# Mutating a minibinder against a DUF4183 domain-containing protein

The target is a DUF4183 domain-containing protein from Bacillales, possibly a single domain of it.

Target sequence: MKKKDIPKPYLNYPAVFSTEIRTFIPAPVKCFEFYTISDGLKREYSNNDALKGYGNQKILDPSKTSFNNLFVNGILQPKVSYKVKEGSLFFITEDLPPAGVPIILQMIVV

Starting minibinder: MEKVKLEDYITLIDNLIYDLATFAYKLSREKGLSKREKIRKLRLAAETVAEKIEKIIEIAEERA

A model of the two together, with the target as the first chain:
């Protein structure tokens, strides 16, 4: 059997590399997403920074979630780049998200 | 609310693999970073994804 000819039929992985954020979360899994927009200047974003009308208006206590994912401009951020506590997202990195880019904190409960 | 099934855990893992692939693709095209910086960032992202995958598997085992 030739390795290159075996598709991955159960993963539904895109055949073409895409820059779009994949948003499928399985129905039994709860997903809460905090949305905000970078001002390019501050390191800390709180519940008051929530983009009105989008997602969850509050950053959940990480002890009450299974794990979180942080996306800056659609790009997953390493966990060492930020800290989360109830009501607060803090960027640790030397650089900051560029002004105007979306920041999405995905909070997953399995 | 349905119980979380094996295919659900696999889907969460697939999402993380996709996110890492996206990270790697974007990193490869970044012109403002040195080769050393790119390798460092790739390592951190890979470690992050690996830890989250391990967490998902741990949860799946606990609920099996």
């Amino acid at each position: 059997m030739k390795k290159k000819d075996i598709p991955k039929p159960y993963l539904n992985y895109p055949a073409v590399f895409s820059t779009e954020i994949r948003t499928f979360i399985p129905a039994p899994v709860k997903c809460f997403e905090f949305y905000t927009i970078s001002d390019g200047l501050k390191r800390e974003y709180s519940n008051n920074d929530a983009l009105k009308g989008y997602g969850n208006q509050k950053i959940l206590d990480p002890s009450k979630t299974s794990f979180n994912n942080l996306f800056v401009n659609g790009i997953l951020q390493p966990k060492v780049s930020y800290k989360v506590k109830e009501g607060s997202l803090f960027f640790i990195t030397e650089d900051l998200p560029p002004a105007g880019v979306p920041i999405i904190l995905q909070m997953i409960v399995v | 609310m349905e119980k979380v099934k094996l295919e659900d855990y696999i889907t969460l893992i697939d999402n993380l693999i996709y996110d890492l692939a996206t990270f790697a693709y974007k990193l490869s095209r970044e012109k403002g970073l040195s080769k050393r910086e790119k390798i460092r960032k790739l390592r951190l992202a890979a470690e992050t994804v690996a830890e989250k995958i391990e967490k998902i598997i741990e949860i799946a085992e606990e609920r099996a």

Every structure and binding verdict here is a computed prediction, not a measurement.

Mutant 1. F23V shrinks Phe23, whose ring reaches from the binder's first helix to target Ile75. Modeling F23V suggests essentially unchanged binding, so the starting design remains the running best. The valine only grazes target Ile75 and Leu76, and the binder shifts, trading some contacts elsewhere for another. The aromatic ring appears dispensable.

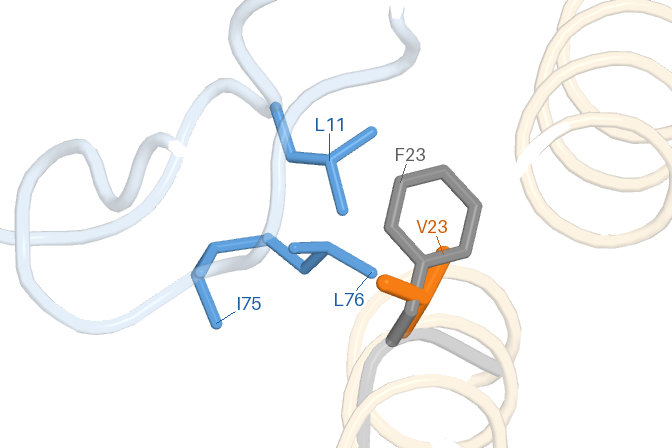
F23V near target Leu11, Ile75 and Leu76, with the old binder laid onto the new pose, the old side chain gray, the new one orange and target residues blue. The close-ups each come from a single predicted structure, whose polar contacts are dashed; the description keeps to bonds found in a majority of the models.

Mutant 2. D8W puts tryptophan in place of Asp8, a first-helix residue resting against target Pro26 and Pro28. I'd call D8W a heavy loser for predicted binding, and it is dropped. The binder can no longer be placed reliably on the target. Prolines stiffen a loop, so this stretch may be unable to make room for an indole.

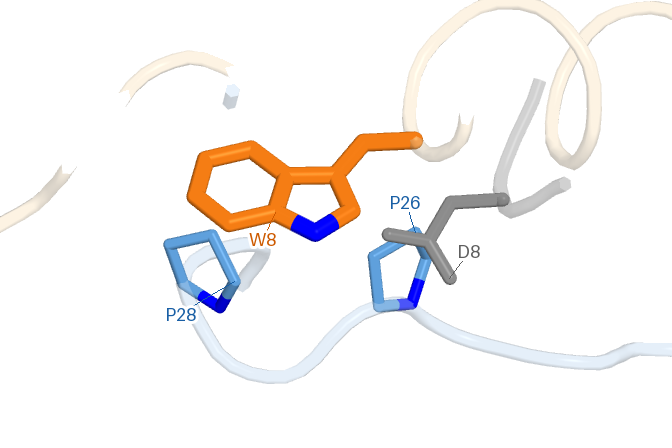
D8W beside target Pro26 and Pro28.

Mutant 3. V4K+L44R exchanges two hydrophobic side chains for positive ones. Val4, in the binder's opening loop, touches target Pro28, while Leu44, on the second helix, lies against target Pro78 and Val80. The V4K+L44R variant is predicted to bind far worse and is discarded. No dependable bound structure emerges. Putting charge against nonpolar surfaces is probably costly, though either mutation could be responsible.

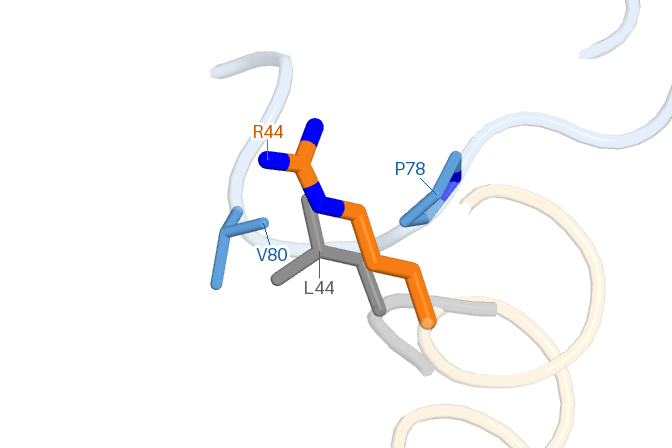
L44R beside target Pro78 and Val80.

Mutant 4. T11I+T22I makes two first-helix positions more hydrophobic. Binder Thr11 touches target Phe24 and Pro26, whereas Thr22 has no consistent partner. T11I+T22I on the target: a predicted wash, leaving the running best in place. Ile11 keeps the threonine's neighbors, and Ile22 reaches target Phe17. An added nonpolar contact does not necessarily improve a design.

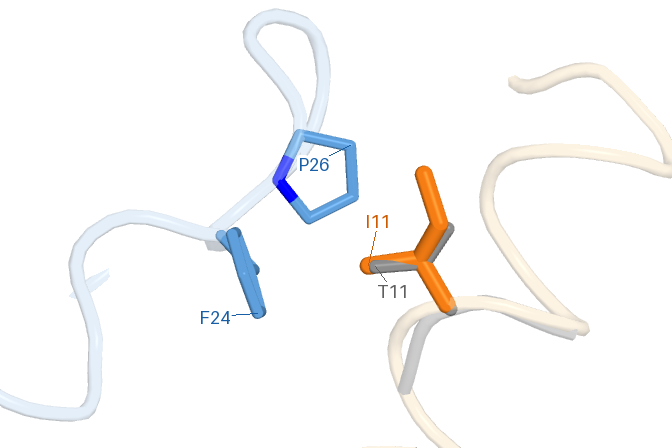
T11I with target Phe24 and Pro26.

Mutant 5. M1F+D8L changes binder Met1, which leans on target Lys30, and binder Asp8, next to target Pro26 and Pro28. Quick pass on M1F+D8L: it seems to hurt modeled binding badly, and neither mutation is kept. The binder's position becomes uncertain. Given D8W, losing the aspartate is the natural suspect, but a contribution from M1F cannot be excluded.

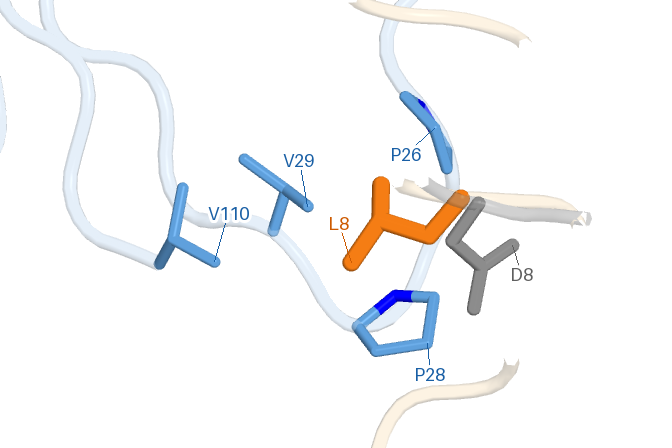
D8L, with the variant laid onto the earlier design's pose, near target Pro26, Pro28, Val29 and Val110.

Mutant 6. T48D adds a negative charge to the second helix, where Thr48 sits against target Pro78 and Lys79 and hydrogen-bonds to the lysine's backbone. Modeling T48D suggests much better binding, and this mutant becomes the running best. Asp48 makes the same contacts as the threonine. Elsewhere, binder Leu12 gains target Val110 and binder Val4 leaves target Pro28. The contacts alone do not explain so large a gain. Plausibly, a carboxylate accepts the backbone hydrogen bond better and suits the positive surroundings of Lys79, at the start of a short target helix.

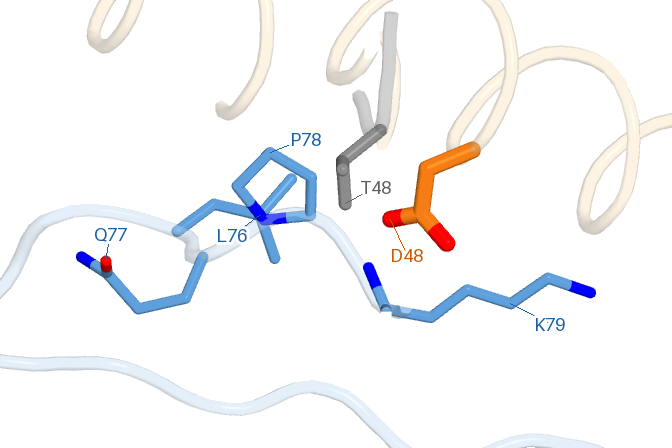
T48D with target Leu76, Gln77, Pro78 and Lys79.

Mutant 7. D48Q substitutes a longer, neutral amide for the new aspartate, which touches target Pro78 and Lys79 and bonds to the Lys79 backbone. I'd call D48Q a predicted loser by a wide margin, so Asp48 stays. Glutamine still touches both residues, but its hydrogen bond goes to the backbone of target Gln77. With threonine and glutamine both trailing aspartate, this site seems to prefer a short, negatively charged side chain.

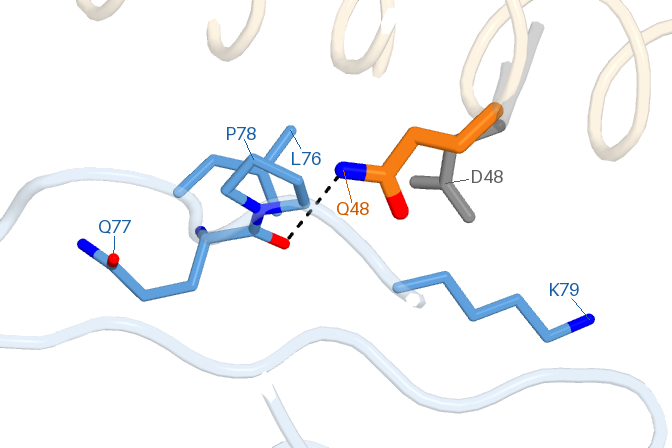
D48Q with target Leu76, Gln77, Pro78 and Lys79.

Mutant 8. G32V+R63E alters binder Gly32, a loop residue with no regular target contact, and second-helix Arg63, which hydrogen-bonds to the backbone of target Val110. The G32V+R63E variant is expected to bind worse and is set aside. Neither new residue holds on to the target, and contacts gained elsewhere, including binder Lys55 with the backbone of target Ser66, do not compensate. The lost arginine bond may be the cause, or valine may strain a loop that relies on glycine's flexibility.

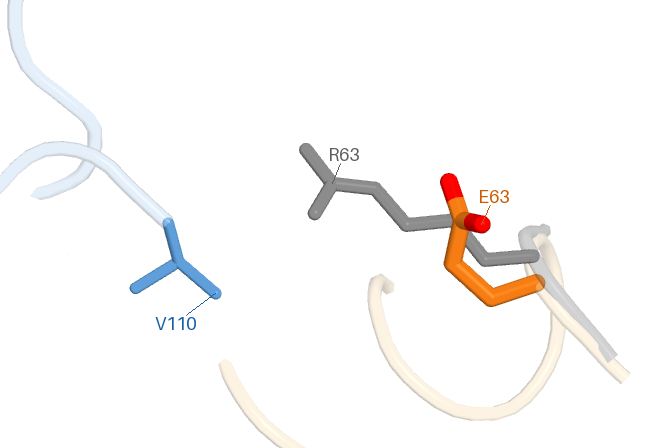
R63E near target Val110.

Mutant 9. D8Y places a phenol ring where binder Asp8 meets target Pro26 and Pro28. D8Y on the target: a large predicted impairment, so the running best stands. The binder moves, Tyr8 lies against target Val29 instead of the prolines, and binder Leu12 loses target Pro26, although binder Lys55 picks up target Ser66. As with tryptophan, bulk may disturb the fit along this loop, and the missing charge could matter too.

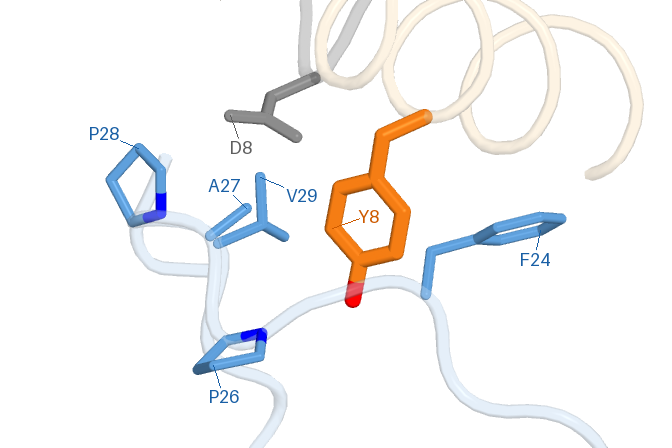
D8Y among target Phe24, Pro26, Ala27, Pro28 and Val29.

Mutant 10. K41R swaps one positive side chain for another at second-helix Lys41, which makes no lasting contact with the target. Quick pass on K41R: it seems binding-neutral in the model and is not carried forward. Arginine finds no stable partner either, as one might expect of a conservative change outside the contact surface.

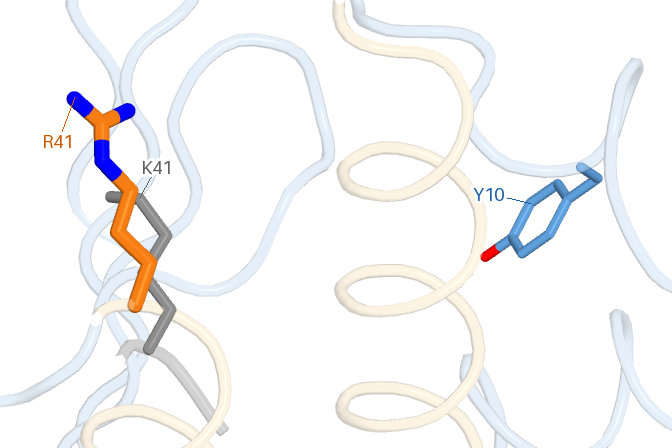
K41R shown with target Tyr10.

Mutant 11. E2D+K52R shortens binder Glu2, which just brushes target Pro28, and enlarges second-helix Lys52. That lysine lies against target Phe67 and hydrogen-bonds to target Asn69 and the Asn68 backbone. Modeling E2D+K52R suggests much poorer binding, and the pair is rejected. Asp2 remains marginal. Arg52 keeps the lysine's hydrogen bonds and adds others to target Tyr82 and the Gln77 backbone, but leaves Phe67 for target Leu76 and Lys79. The binder shifts, its Leu12 losing target Val110 and its Asp48 no longer packing against target Lys79. Arginine may win its bonds at the expense of the overall fit, though its effect is not isolated here.

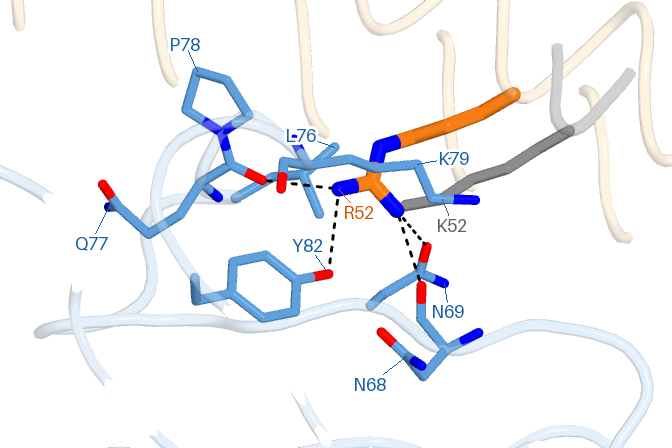
K52R among target Asn68, Asn69, Leu76, Gln77, Pro78, Lys79 and Tyr82.

Mutant 12. K52F gives an aromatic ring to the binder position where lysine touches target Phe67 and bonds to Asn68 and Asn69. I'd call K52F a severe loser for computed binding, and Lys52 is retained. The model finds no convincing way to seat the binder. Phenylalanine's side chain cannot donate hydrogen bonds, so it probably leaves the target's polar groups unsatisfied while crowding a space suited to a slender lysine.

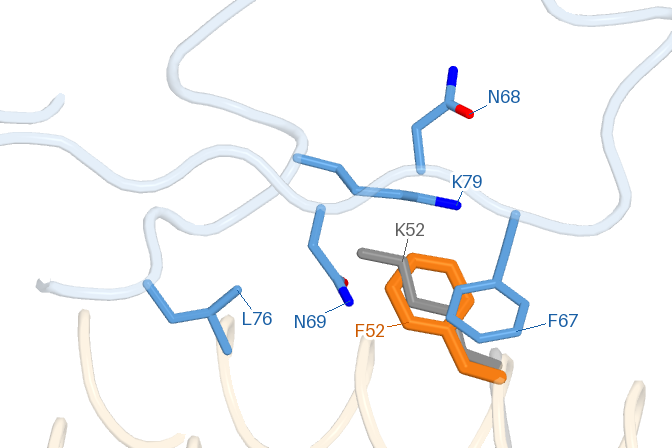
K52F with target Phe67, Asn68, Asn69, Leu76 and Lys79.

Mutant 13. L12W enlarges first-helix Leu12, which nestles among target Pro26, Val29 and Val110. The L12W variant is predicted to bind far worse and goes no further. Its placement is too uncertain for new contacts to be read. Leucine likely fills this hydrophobic patch already, leaving little room for a rigid double ring.

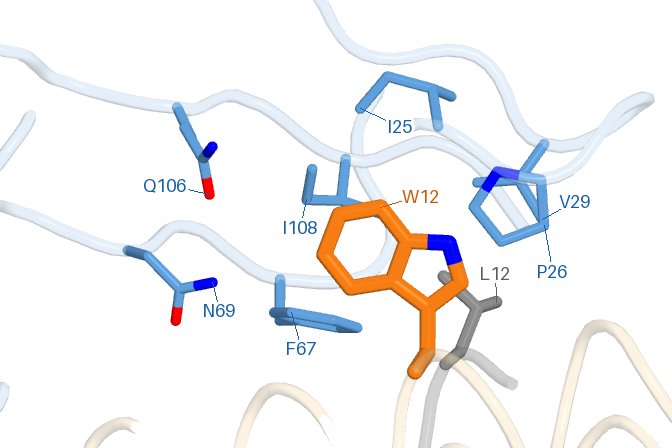
L12W among target Ile25, Pro26, Val29, Phe67, Asn69, Gln106 and Ile108.

Mutant 14. K26R keeps the positive charge of first-helix Lys26, which rests on target Ile75. K26R on the target: a computed wash, so the running best is unchanged. Arginine touches the same isoleucine, while binder Leu12 slips away from target Val110. Both side chains offer a run of methylene groups, which may be why they are interchangeable here.

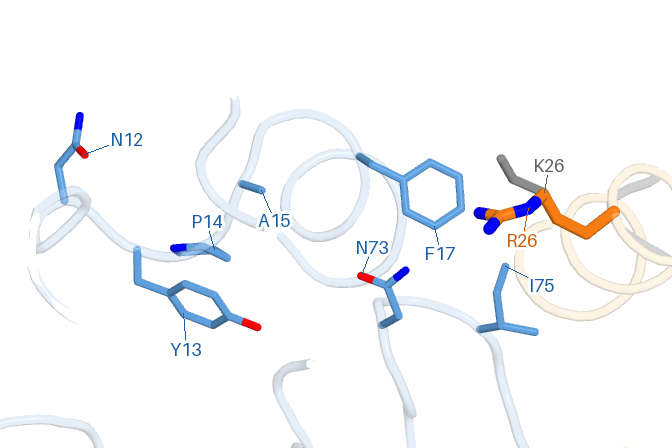
K26R with target Asn12, Tyr13, Pro14, Ala15, Phe17, Asn73 and Ile75.

Mutant 15. D8S+L12F trims binder Asp8, beside target Pro26 and Pro28, and enlarges Leu12, one helical turn away against target Pro26, Val29 and Val110. Quick pass on D8S+L12F: it seems to hurt predicted binding sharply, and both are left behind. No trustworthy complex results. The outcome fits the sensitivity already seen at each position, but cannot be assigned to either alone.

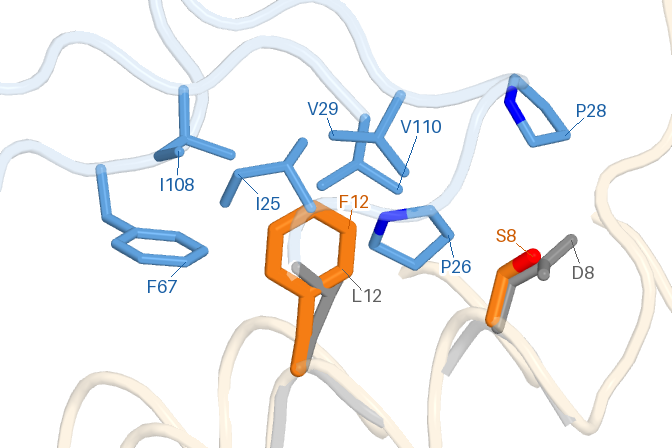
D8S+L12F, with the variant laid onto the earlier design's pose, near target Ile25, Pro26, Pro28, Val29, Phe67, Ile108 and Val110.

Mutant 16. E2D+L16V shortens two lightly engaged binder residues: Glu2 skims target Pro28, and first-helix Leu16 skims target Phe67 and Asn69. Modeling E2D+L16V suggests much poorer binding, so neither is adopted. The binder shifts, with Asp2 settling against Pro28 and Val16 only grazing Phe67. These small contact changes do not explain the loss. Valine's poorer fit to a helix could contribute, but so could E2D, which was also present in mutant 11.

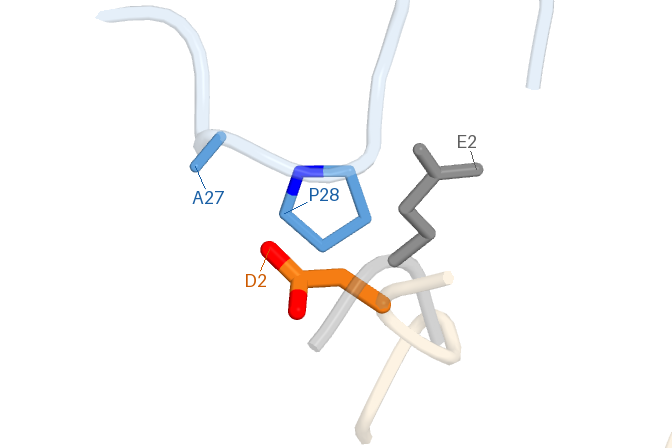
E2D beside target Ala27 and Pro28.

Mutant 17. Y18L+K26D changes two first-helix residues, removing the ring of Tyr18, which lies against target Arg22, and reversing the charge of Lys26, on target Ile75. I'd call Y18L+K26D a winner for predicted binding, and it becomes the running best. Leu18 has no persistent target contact, Asp26 still touches Ile75, and binder Leu16 now sits against target Phe67. Closer seating of the helix may help, as may a more negative binder facing a target with a net positive charge. Neither mutation is tested alone, so the credit belongs to the pair.

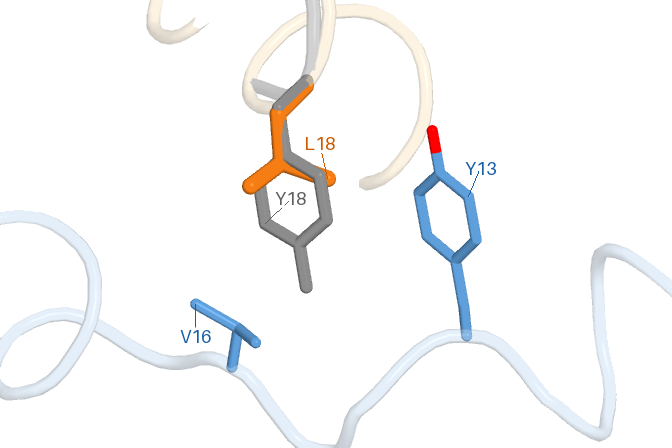
Y18L, with the old binder laid onto the new pose, near target Tyr13 and Val16.

The best design overall is Y18L+K26D+T48D. It is predicted to bind far better than the starting design, and its interface is modeled with confidence.

Final sequence: MEKVKLEDYITLIDNLILDLATFAYDLSREKGLSKREKIRKLRLAAEDVAEKIEKIIEIAEERA

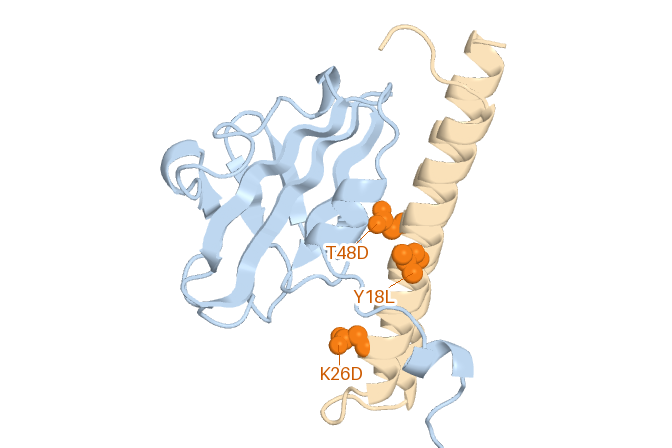
The whole final complex, with the target pale blue, the binder pale orange and the side chains of Y18L+K26D+T48D as orange spheres.

The predictions favor a binder that engages this target with both helices. On the second helix, the clearest preference is a short, acidic side chain at position 48, facing target Pro78 and Lys79. Around it, binder Glu51 forms a salt bridge with target Lys79, and binder Leu44 covers target Pro78 and Val80. Position 52 does best with lysine, whose stem meets target Phe67 while its amine bonds to target Asn68 and Asn69. Farther along, binder Ile56 and Ile59, neither of them varied, supply nonpolar contacts to target Phe67 and Val110, and binder Arg63 bonds to the Val110 backbone.

On the first helix, the predictions favor aspartate at position 8, beside target Pro26 and Pro28, and a medium-sized aliphatic leucine at position 12. Binder Leu16, against target Phe67, is probably worth keeping. The untested binder residues Asn15 and Asp19 respectively bond to the backbone of target Phe24 and touch target Phe71 and Leu76. Leucine at 18 and aspartate at 26 are favored together, while positions 11, 22, 23 and 41 tolerate the changes tried without benefiting.

The predictions argue most directly against large aromatic rings at binder positions 8, 12 and 52, and against glutamine at 48. Paired mutations also advise caution with positive charge at 4 and 44, arginine at 52, shorter side chains at 2 and 16, and valine at 32 with glutamate at 63. Extra contacts alone are a poor guide: the models favor side chains whose size and charge suit their site while leaving the rest of the interface seated.